Designing a minibinder against a TetR/AcrR family ligand-binding domain

The starting design is a helical minibinder of 89 residues that rests mainly on its third helix, with support from the first and fourth. Its target is an actinomycete protein containing a TetR/AcrR family transcriptional regulator C-terminal ligand-binding domain. Every structure and effect on binding described here comes from computation, not experiment.

Target sequence: MESAASELDWDADFFAALRTLTAARVRYFYDHPLERAMTAAANLEHDPVARTAVREVVNDDYLAVLRPLIERAVDTGQLSGDTDTDALLSLLLVTLPHIALAPHIRGLDPLLGLADGDANHAVENAQRLITSLLQPHRTDEQDLRTVI

Starting binder sequence: SLTMQVIFNGQKELARLPAGERPAKAEEIKRLLTRLIEVYRNSPTLTGLQKFFAPHDARLAFALVDAWQKSEDGHEGLQQYVREVEEAL

Predicted starting complex, target first:
């Protein structure tokens, strides 16, 4: 994956950049139904060989992108120095596929209403979830960077 | 995307093939996916987000095709996938 720094400025505002990445992934599945259906099927795959192979791809690809970004956010003071990087990464590995798929799978997430509207509605509620997940790791410096 | 439509059409064909013909078809699909992964990773025109999504999707497809051809249970998983995708579209 090419560095997200050229499209998303992770050093300027890690939280805004992650919300933008989240929005892009959610919108991607509205415009790419075959990719969506494959990803949904891969997440529900019952064959243990296939399930393991899919999990390795998802974990490898997401960790290659997210781990350096989270570590840099800690180093730049946007995430607290006591952030448990592995725990945060584990939550993101579960959460990011979930919020991208839930708009298209009735019943997968009844609490956030991800499937209750159009793509804009899904993005707004997915960003609510990401914001809540990251809130315990915000710093005073990051609070000052937050616009509005 | 057009790329994923081509891959899906190959997966539909694989789902219908008798056991003796499946390995050659699966290898054909995997060779295409390997080339696409390299094209996507080296593309000067893909943006950073697309440079993650496109090869990621191709790697998922590769993993599924590779795993599905290893057993009759895997082949049944492919058939289920084809049914679910066609129903969703």
């Amino acid at each position: 994956m090419e560095s997200a720094a050229s499209e998303l400025d992770w050093d300027a505002d890690f939280f805004a950049a992650l919300r933008t990445l989240t929005a892009a992934r959610v919108r991607y599945f509205y415009d790419h139904p075959l990719e969506r259906a494959m990803t949904a099927a891969a997440n529900l795959e019952h064959d243990p060989v296939a399930r393991t192979a899919v999990r390795e791809v998802v974990n490898d690809d997401y960790l290659a992108v997210l781990r350096p970004l989270i570590e840099r956010a800690v180093d730049t003071g946007q995430l607290s120095g006591d952030t448990d990087t592995d725990a945060l990464l584990s939550l993101l590995l579960v959460t990011l596929p979930h919020i991208a798929l839930a708009p298209h799978i009735r019943g997968l997430d009844p609490l956030l209403g991800l499937a209750d509207g159009d793509a804009n509605h899904a993005v707004e509620n997915a960003q609510r979830l990401i914001t809540s997940l990251l809130q315990p790791h915000r710093t005073d410096e990051q609070d000052l960077r937050t616009v509005i | 995307s057009l790329t994923m439509q081509v891959i899906f059409n190959g997966q539909k064909e694989l789902a219908r093939l008798p056991a003796g013909e499946r390995p050659a078809k699966a290898e054909e699909i995997k060779r295409l996916l390997t080339r696409l992964i390299e094209v996507y990773r080296n593309s000067p025109t893909l943006t950073g987000l697309q440079k993650f999504f496109a090869p990621h999707d191709a790697r998922l497809a590769f993993a599924l095709v590779d795993a599905w051809q290893k057993s009759e249970d895997g082949h049944e998983g492919l058939q289920q996938y084809v049914r679910e995708v066609e129903e969703a579209l």

Along helix 3, the binder's Phe52, Phe53, Leu60 and Leu64 meet largely nonpolar side chains. Its His56 and Arg59 both engage target Asp61, and its Asp57 pairs with target Arg25. Each round alters the current lead, meaning the best design so far, and swaps carry forward only when they produce a new lead. Residues belong to the binder unless marked as the target's.

Round 1 swaps Phe52 to Leu, Ala67 to Leu and Leu89 to Asn. Phe52 lies against target Met1, Asp61, Tyr62 and Val65, Ala67 against target Val49 and Ala50, and Leu89 against target Pro33 and Leu34. What do these swaps do to the strength of the complex?

Result: They are predicted to weaken it greatly, leaving no reliable binding arrangement. Lost aromatic packing or crowding at position 67 could be responsible, but the effects cannot be separated.

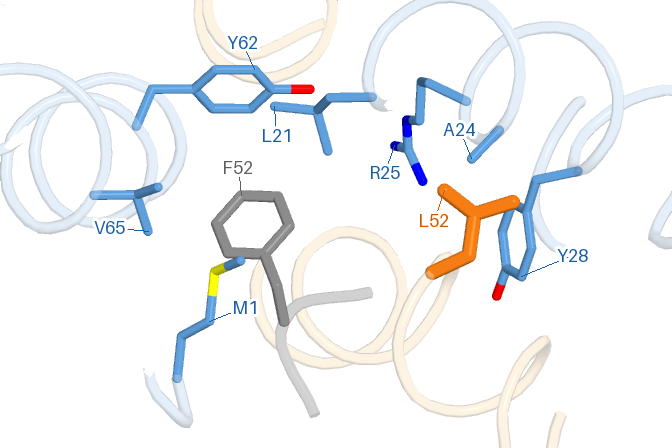
Phe52 to Leu, overlaid on the earlier pose near target Met1, Tyr62 and Val65, with the old side chain gray, the new one orange and target residues blue. These views use one predicted model apiece and draw its polar contacts as dashes; some don't hold up in repeat predictions, and the text doesn't count them.

Round 2 swaps Phe8 to Val, Arg59 to Glu and Ala67 to Gln. Phe8 touches target Leu34, Arg59 forms a salt bridge with target Asp61, and Ala67 meets target Val49 and Ala50. How does this variant fare against the current lead?

Result: It fares far worse in the prediction and cannot be placed with confidence. One plausible cause is repulsion between Glu59 and target Asp61.

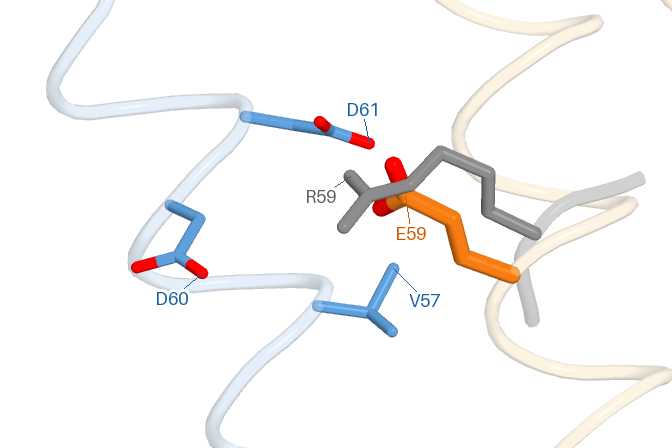
Arg59 to Glu, overlaid near target Val57, Asp60 and Asp61.

Round 3 swaps Lys70 to Ile in helix 3, where the lysine only grazes target Val49. Is the effect on affinity positive, negative or null?

Result: Strongly negative, by prediction. No dependable pose emerges, and so slight an original contact does not explain the loss.

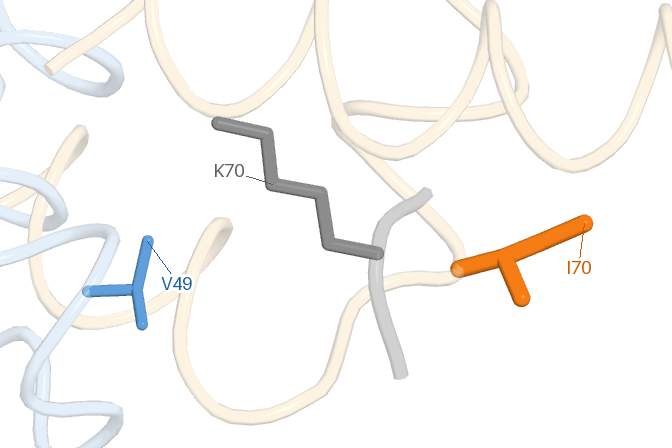
Lys70 to Ile, overlaid beside target Val49.

Round 4 swaps Gly77 to Asn in helix 4, where the glycine just brushes target Glu45. Could this give the binder a tighter hold?

Result: Yes, a tighter hold is predicted, and this variant becomes the current lead. Asn77 rests against target Asp47 and hydrogen bonds to it. Ser71 gains a hydrogen bond to the same residue, while Met4 loses contact with target Leu34. The gain probably comes from supplying hydrogen bond donors to an acidic target loop.

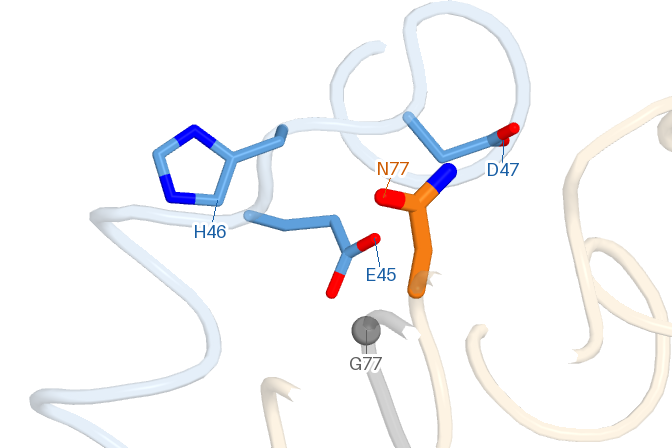
Gly77 to Asn beside target Glu45, His46 and Asp47.

Round 5 swaps Met4 to Leu, Phe8 to Ile and His56 to Ser. In helix 1, Met4 and Phe8 together cover target Leu34, Glu35 and Met38. His56 touches target Val57 and Val58 and hydrogen bonds to target Asp61. Is the variant predicted to strengthen or weaken binding?

Result: It is predicted to weaken binding sharply, and its placement is uncertain. Serine may be too short to do the histidine's work, though the helix 1 swaps could also contribute.

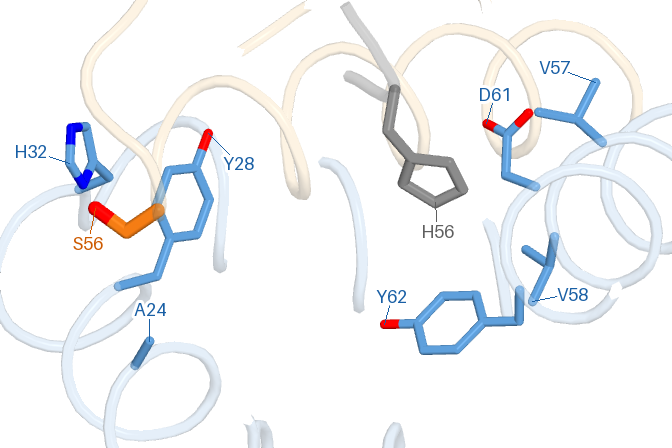
His56 to Ser, overlaid near target Val57, Val58, Asp61 and Tyr62.

Round 6 swaps Pro44 to Asp, Arg59 to Lys and Leu64 to Phe. Pro44 sits in a loop without a consistent target partner, Arg59 pairs with target Asp61, and Leu64 meets target Ala42, Glu45 and Val54. Does this combination raise binding?

Result: It doesn't; predicted binding falls steeply, with no trustworthy pose. Lysine keeps the charge, so its shorter reach, the bulk of Phe64 or an altered loop are possible causes.

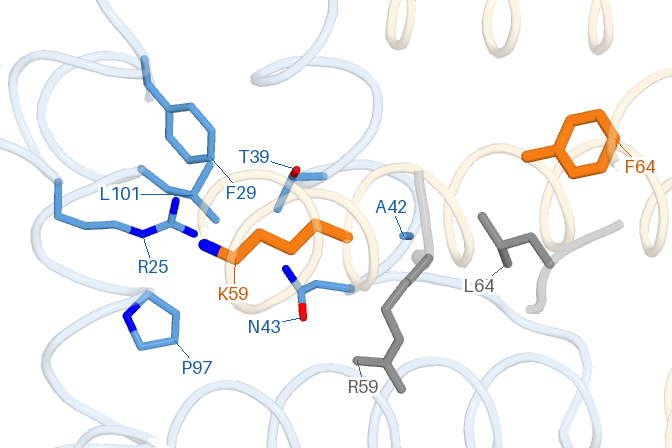
Leu64 to Phe and Arg59 to Lys, overlaid with target Thr39, Ala42 and Asn43 among the residues drawn.

Round 7 swaps Ser71 to Tyr. This loop serine hydrogen bonds to target Asp47 and touches target Val49. What does the swap do to the strength of the complex?

Result: It greatly weakens the modelled complex, whose geometry becomes unclear. Tyrosine keeps a hydroxyl, but its ring probably carries that group too far out to serve the same partner.

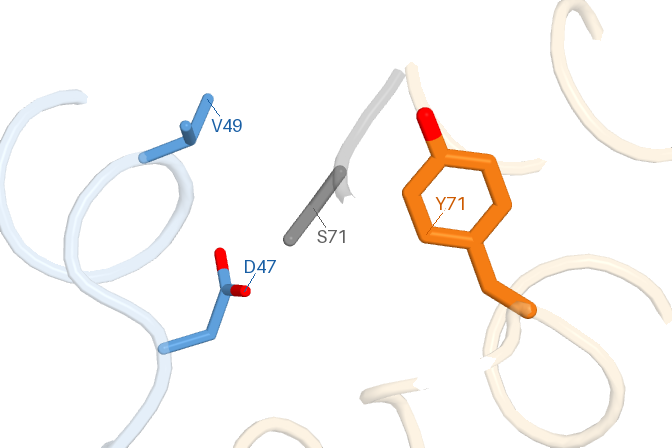
Ser71 to Tyr, overlaid near target Asp47 and Val49.

Round 8 swaps Ala63 to Phe, where helix 3 lies against target Ala53. How does this variant compare with the current lead?

Result: It is predicted to fare far worse and finds no convincing fit. Two facing alanines suggest a close approach with little room for a ring.

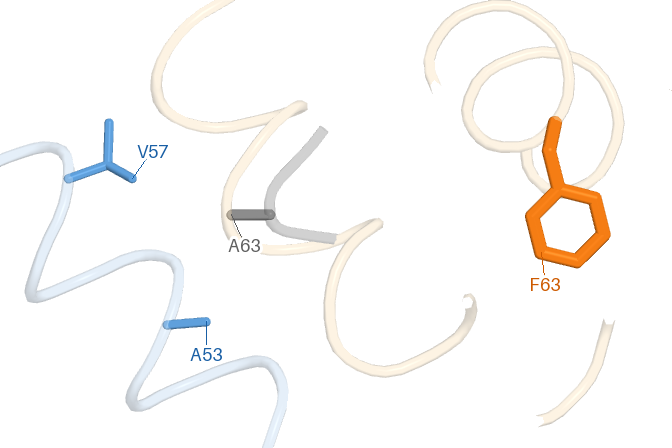
Ala63 to Phe, overlaid near target Ala53 and Val57.

Round 9 swaps His56 to Phe, Arg59 to Glu and Leu64 to Arg. His56 and Arg59 both bond to target Asp61, while Leu64 sits against target Ala42, Glu45 and Val54. Is the effect on affinity positive, negative or null?

Result: The computed effect is heavily negative, and no pose is reliable. Removing two partners of target Asp61 and putting a charge in place of a packed leucine could each be costly.

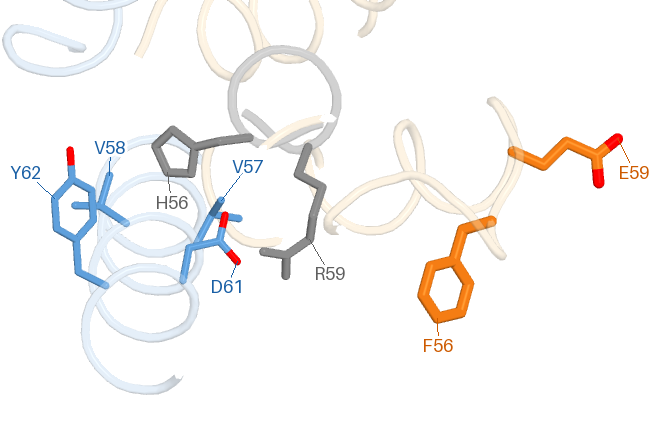
His56 to Phe and Arg59 to Glu, overlaid near target Val57, Val58, Asp61 and Tyr62.

Round 10 swaps Ser71 to Arg, replacing the serine that contacts target Asp47 and Val49. Could this tighten the binder's hold?

Result: No, a much looser hold is predicted, with the binder's position unresolved. Although arginine complements the nearby acid, small size seems to matter more here, as the tyrosine variant also suggests.

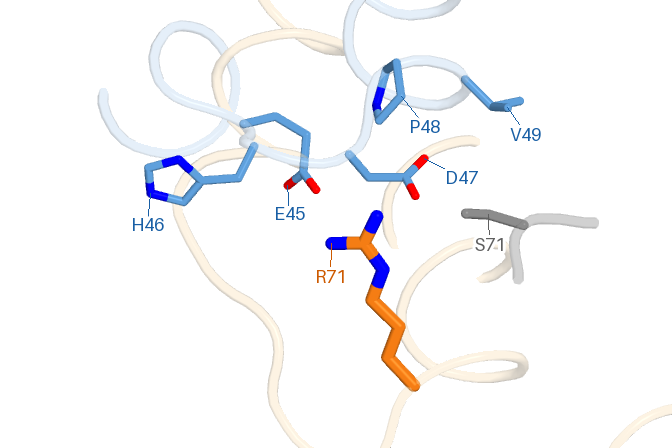
Ser71 to Arg, overlaid near target Glu45, Asp47 and Val49.

Round 11 swaps Ser1 to Lys, Ala63 to Val and Ser71 to Asn. Ser1 hydrogen bonds to target Glu35, Ala63 faces target Ala53, and Ser71 bonds to target Asp47. Is binding predicted to strengthen or weaken?

Result: It is predicted to weaken severely, without a credible pose. Larger side chains at 63 and 71 may again fit poorly, although no single swap can be blamed.

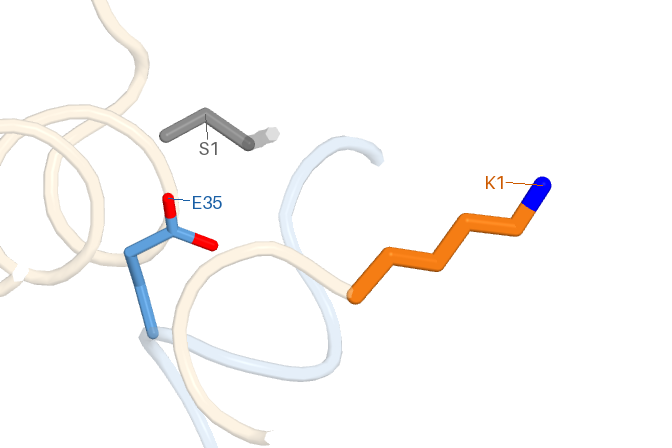
Ser1 to Lys, overlaid beside target Glu35.

Round 12 swaps Gly74 to Leu in helix 4, where the glycine makes only glancing contact with target Asp47. Does this raise binding?

Result: It doesn't; computed binding is much lower. Leu74 finds no lasting partner. Elsewhere, Ser1 loses its backbone hydrogen bond to target Glu35 and Leu64 leaves target Glu45, while Met4 regains target Leu34. These scattered shifts do not clearly explain so large a drop.

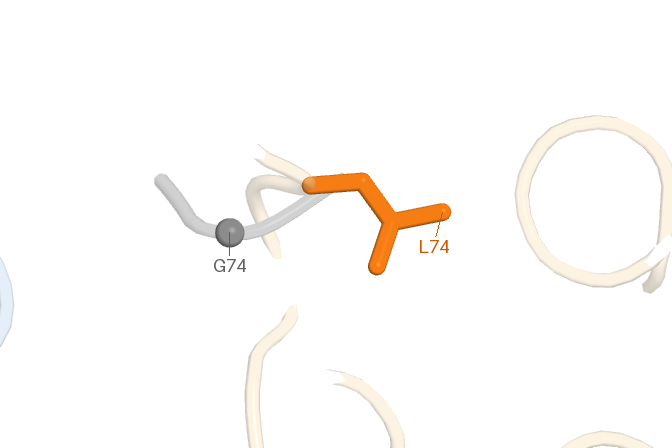
Gly74 to Leu, with the old binder laid onto the new pose and no target residue close enough to draw.

Round 13 swaps Asn77 to His, replacing a hydrogen bond partner of target Asp47. What does this do to the strength of the complex?

Result: Nothing notable is predicted, so Asn77 stays. His77 hydrogen bonds to target Glu45 instead, which suggests that either acid in this loop can serve as a partner.

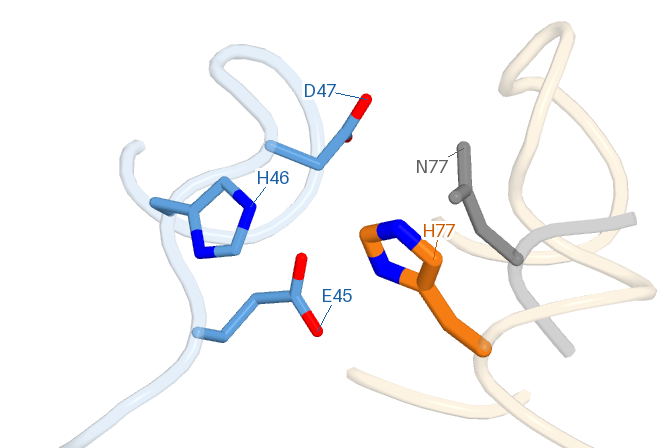
Asn77 to His beside target Glu45, His46 and Asp47.

Round 14 swaps Leu46 to Met, Phe52 to Trp and Glu84 to Arg. Leu46 lies in a loop with no regular target contact, and Phe52 meets target Asp61, Tyr62 and Val65. Glu84, in helix 4, skims target Ala41, Leu44 and His46. How does this variant fare against the current lead?

Result: It is predicted to fare better, and all three swaps carry forward. Trp52 nestles among target Met1, Ala4, Ala5, Leu21, Tyr62 and Val65 and hydrogen bonds to the backbone of target Asp61. Arg84 forms a salt bridge with target Glu45, bonds to the backbone of target Ala41 and touches target Leu44. Met46 remains unengaged. A fuller pocket and better charge matching probably help, but their shares are unknown.

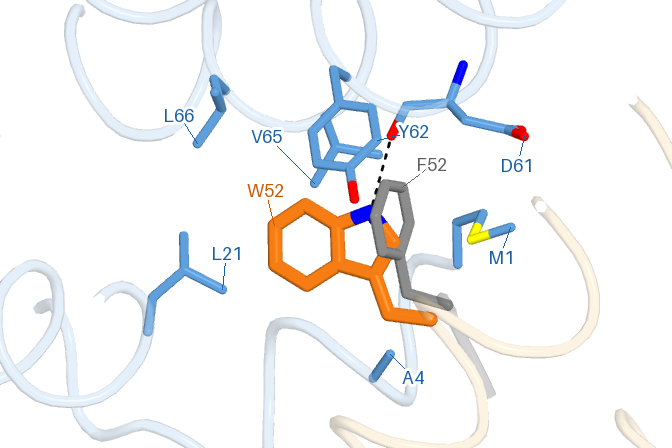
Phe52 to Trp among target Met1, Ala4, Leu21, Asp61, Tyr62 and Val65.

Round 15 swaps Phe53 to Glu in helix 3, where the ring lies against target Leu21, Ala24, Arg25 and Tyr28. Is the effect on affinity positive, negative or null?

Result: About null, by prediction, and Phe53 stays. Glu53 still touches target Arg25 and Tyr28 and forms a salt bridge with that arginine, which may offset the lost nonpolar packing.

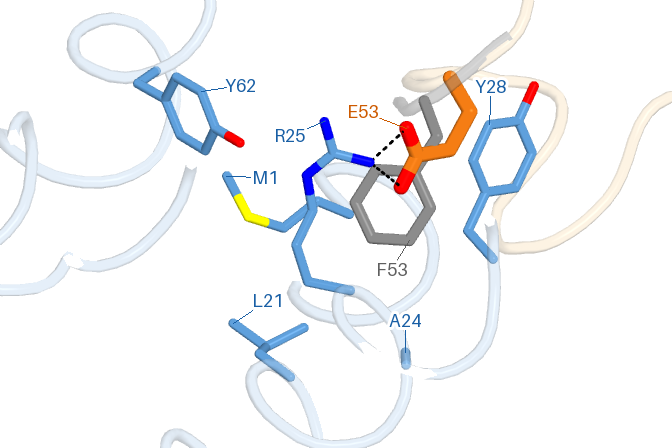
Phe53 to Glu near target Leu21, Ala24, Arg25 and Tyr28.

Round 16 swaps Arg59 to Tyr. In the current lead, the arginine rests on target Val57 and forms salt bridges with target Asp60 and Asp61. Could tyrosine give a tighter hold?

Result: No, the expected hold is far looser. Tyr59 keeps the valine contact but loses the salt bridges, and Trp52 loses its hydrogen bond to the target backbone. This acidic patch appears to favor a long, positively charged partner.

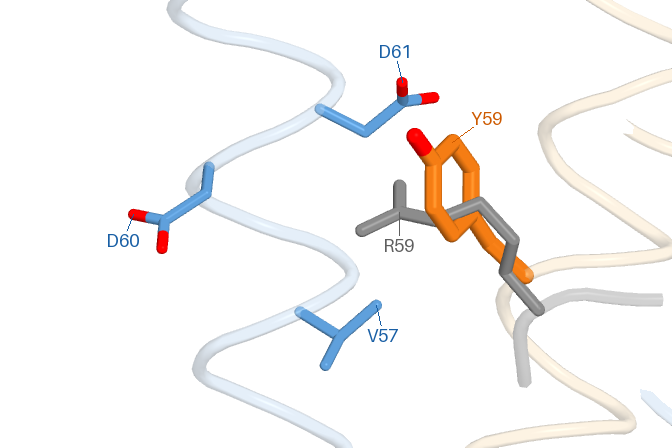
Arg59 to Tyr beside target Val57, Asp60 and Asp61.

Round 17 swaps Asp57 to Lys, Leu60 to Ser and Tyr81 to Val. Asp57 hydrogen bonds to target Tyr28, Leu60 covers target Val54 and Val57, and Tyr81 touches target Ala41. Is the variant predicted to strengthen or weaken binding?

Result: It is predicted to weaken binding greatly. Lys57 gains a salt bridge with target Glu35 but lacks the bond to target Tyr28, and Ser1 loses its hydrogen bonds to that glutamate. Ser60 and Val81 scarcely reach the target. Together, these losses probably outweigh the new charge pair.

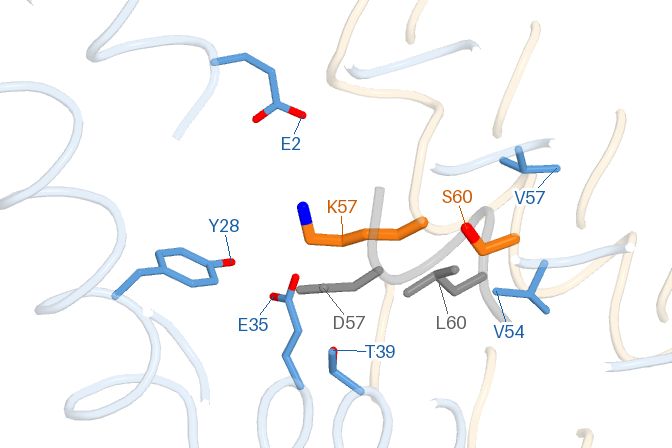
Asp57 to Lys and Leu60 to Ser near target Tyr28, Glu35, Val54 and Val57.

The best design overall is the lead from round 14, which carries Leu46 to Met, Phe52 to Trp, Gly77 to Asn and Glu84 to Arg. It is predicted to bind far better than the starting design, with a confidently modelled interface.

Final binder sequence: SLTMQVIFNGQKELARLPAGERPAKAEEIKRLLTRLIEVYRNSPTMTGLQKWFAPHDARLAFALVDAWQKSEDGHENLQQYVRRVEEAL

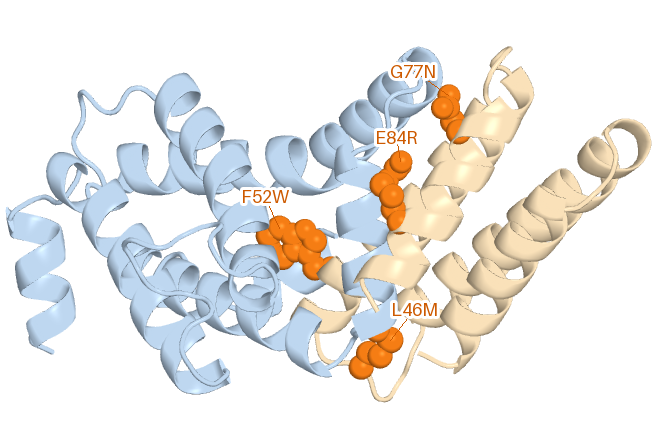
The whole final complex, with the target pale blue, the binder pale orange and side chains that differ from the start as orange spheres.

Against this target, the predictions favor a helix 3 that matches side chain size to the surface: a large aromatic at 52, leucines at 60 and 64, and small residues at 63 and possibly 67. They favor His56 and especially Arg59 facing the acidic patch around target Asp61, while position 53 accepts either phenylalanine or a glutamate that pairs with target Arg25. The target loop from Glu45 to Asp47 appears best served by a small serine at 71, a hydrogen bond donor such as Asn or His at 77, and arginine at 84. The preferences at 52, 56, 60, 64, 67 and 84 are less certain because they rest on combined swaps.

The clearest things to avoid, by prediction, are bulky side chains at 63, 71 and 74, isoleucine in place of Lys70, and giving up the salt bridges of Arg59.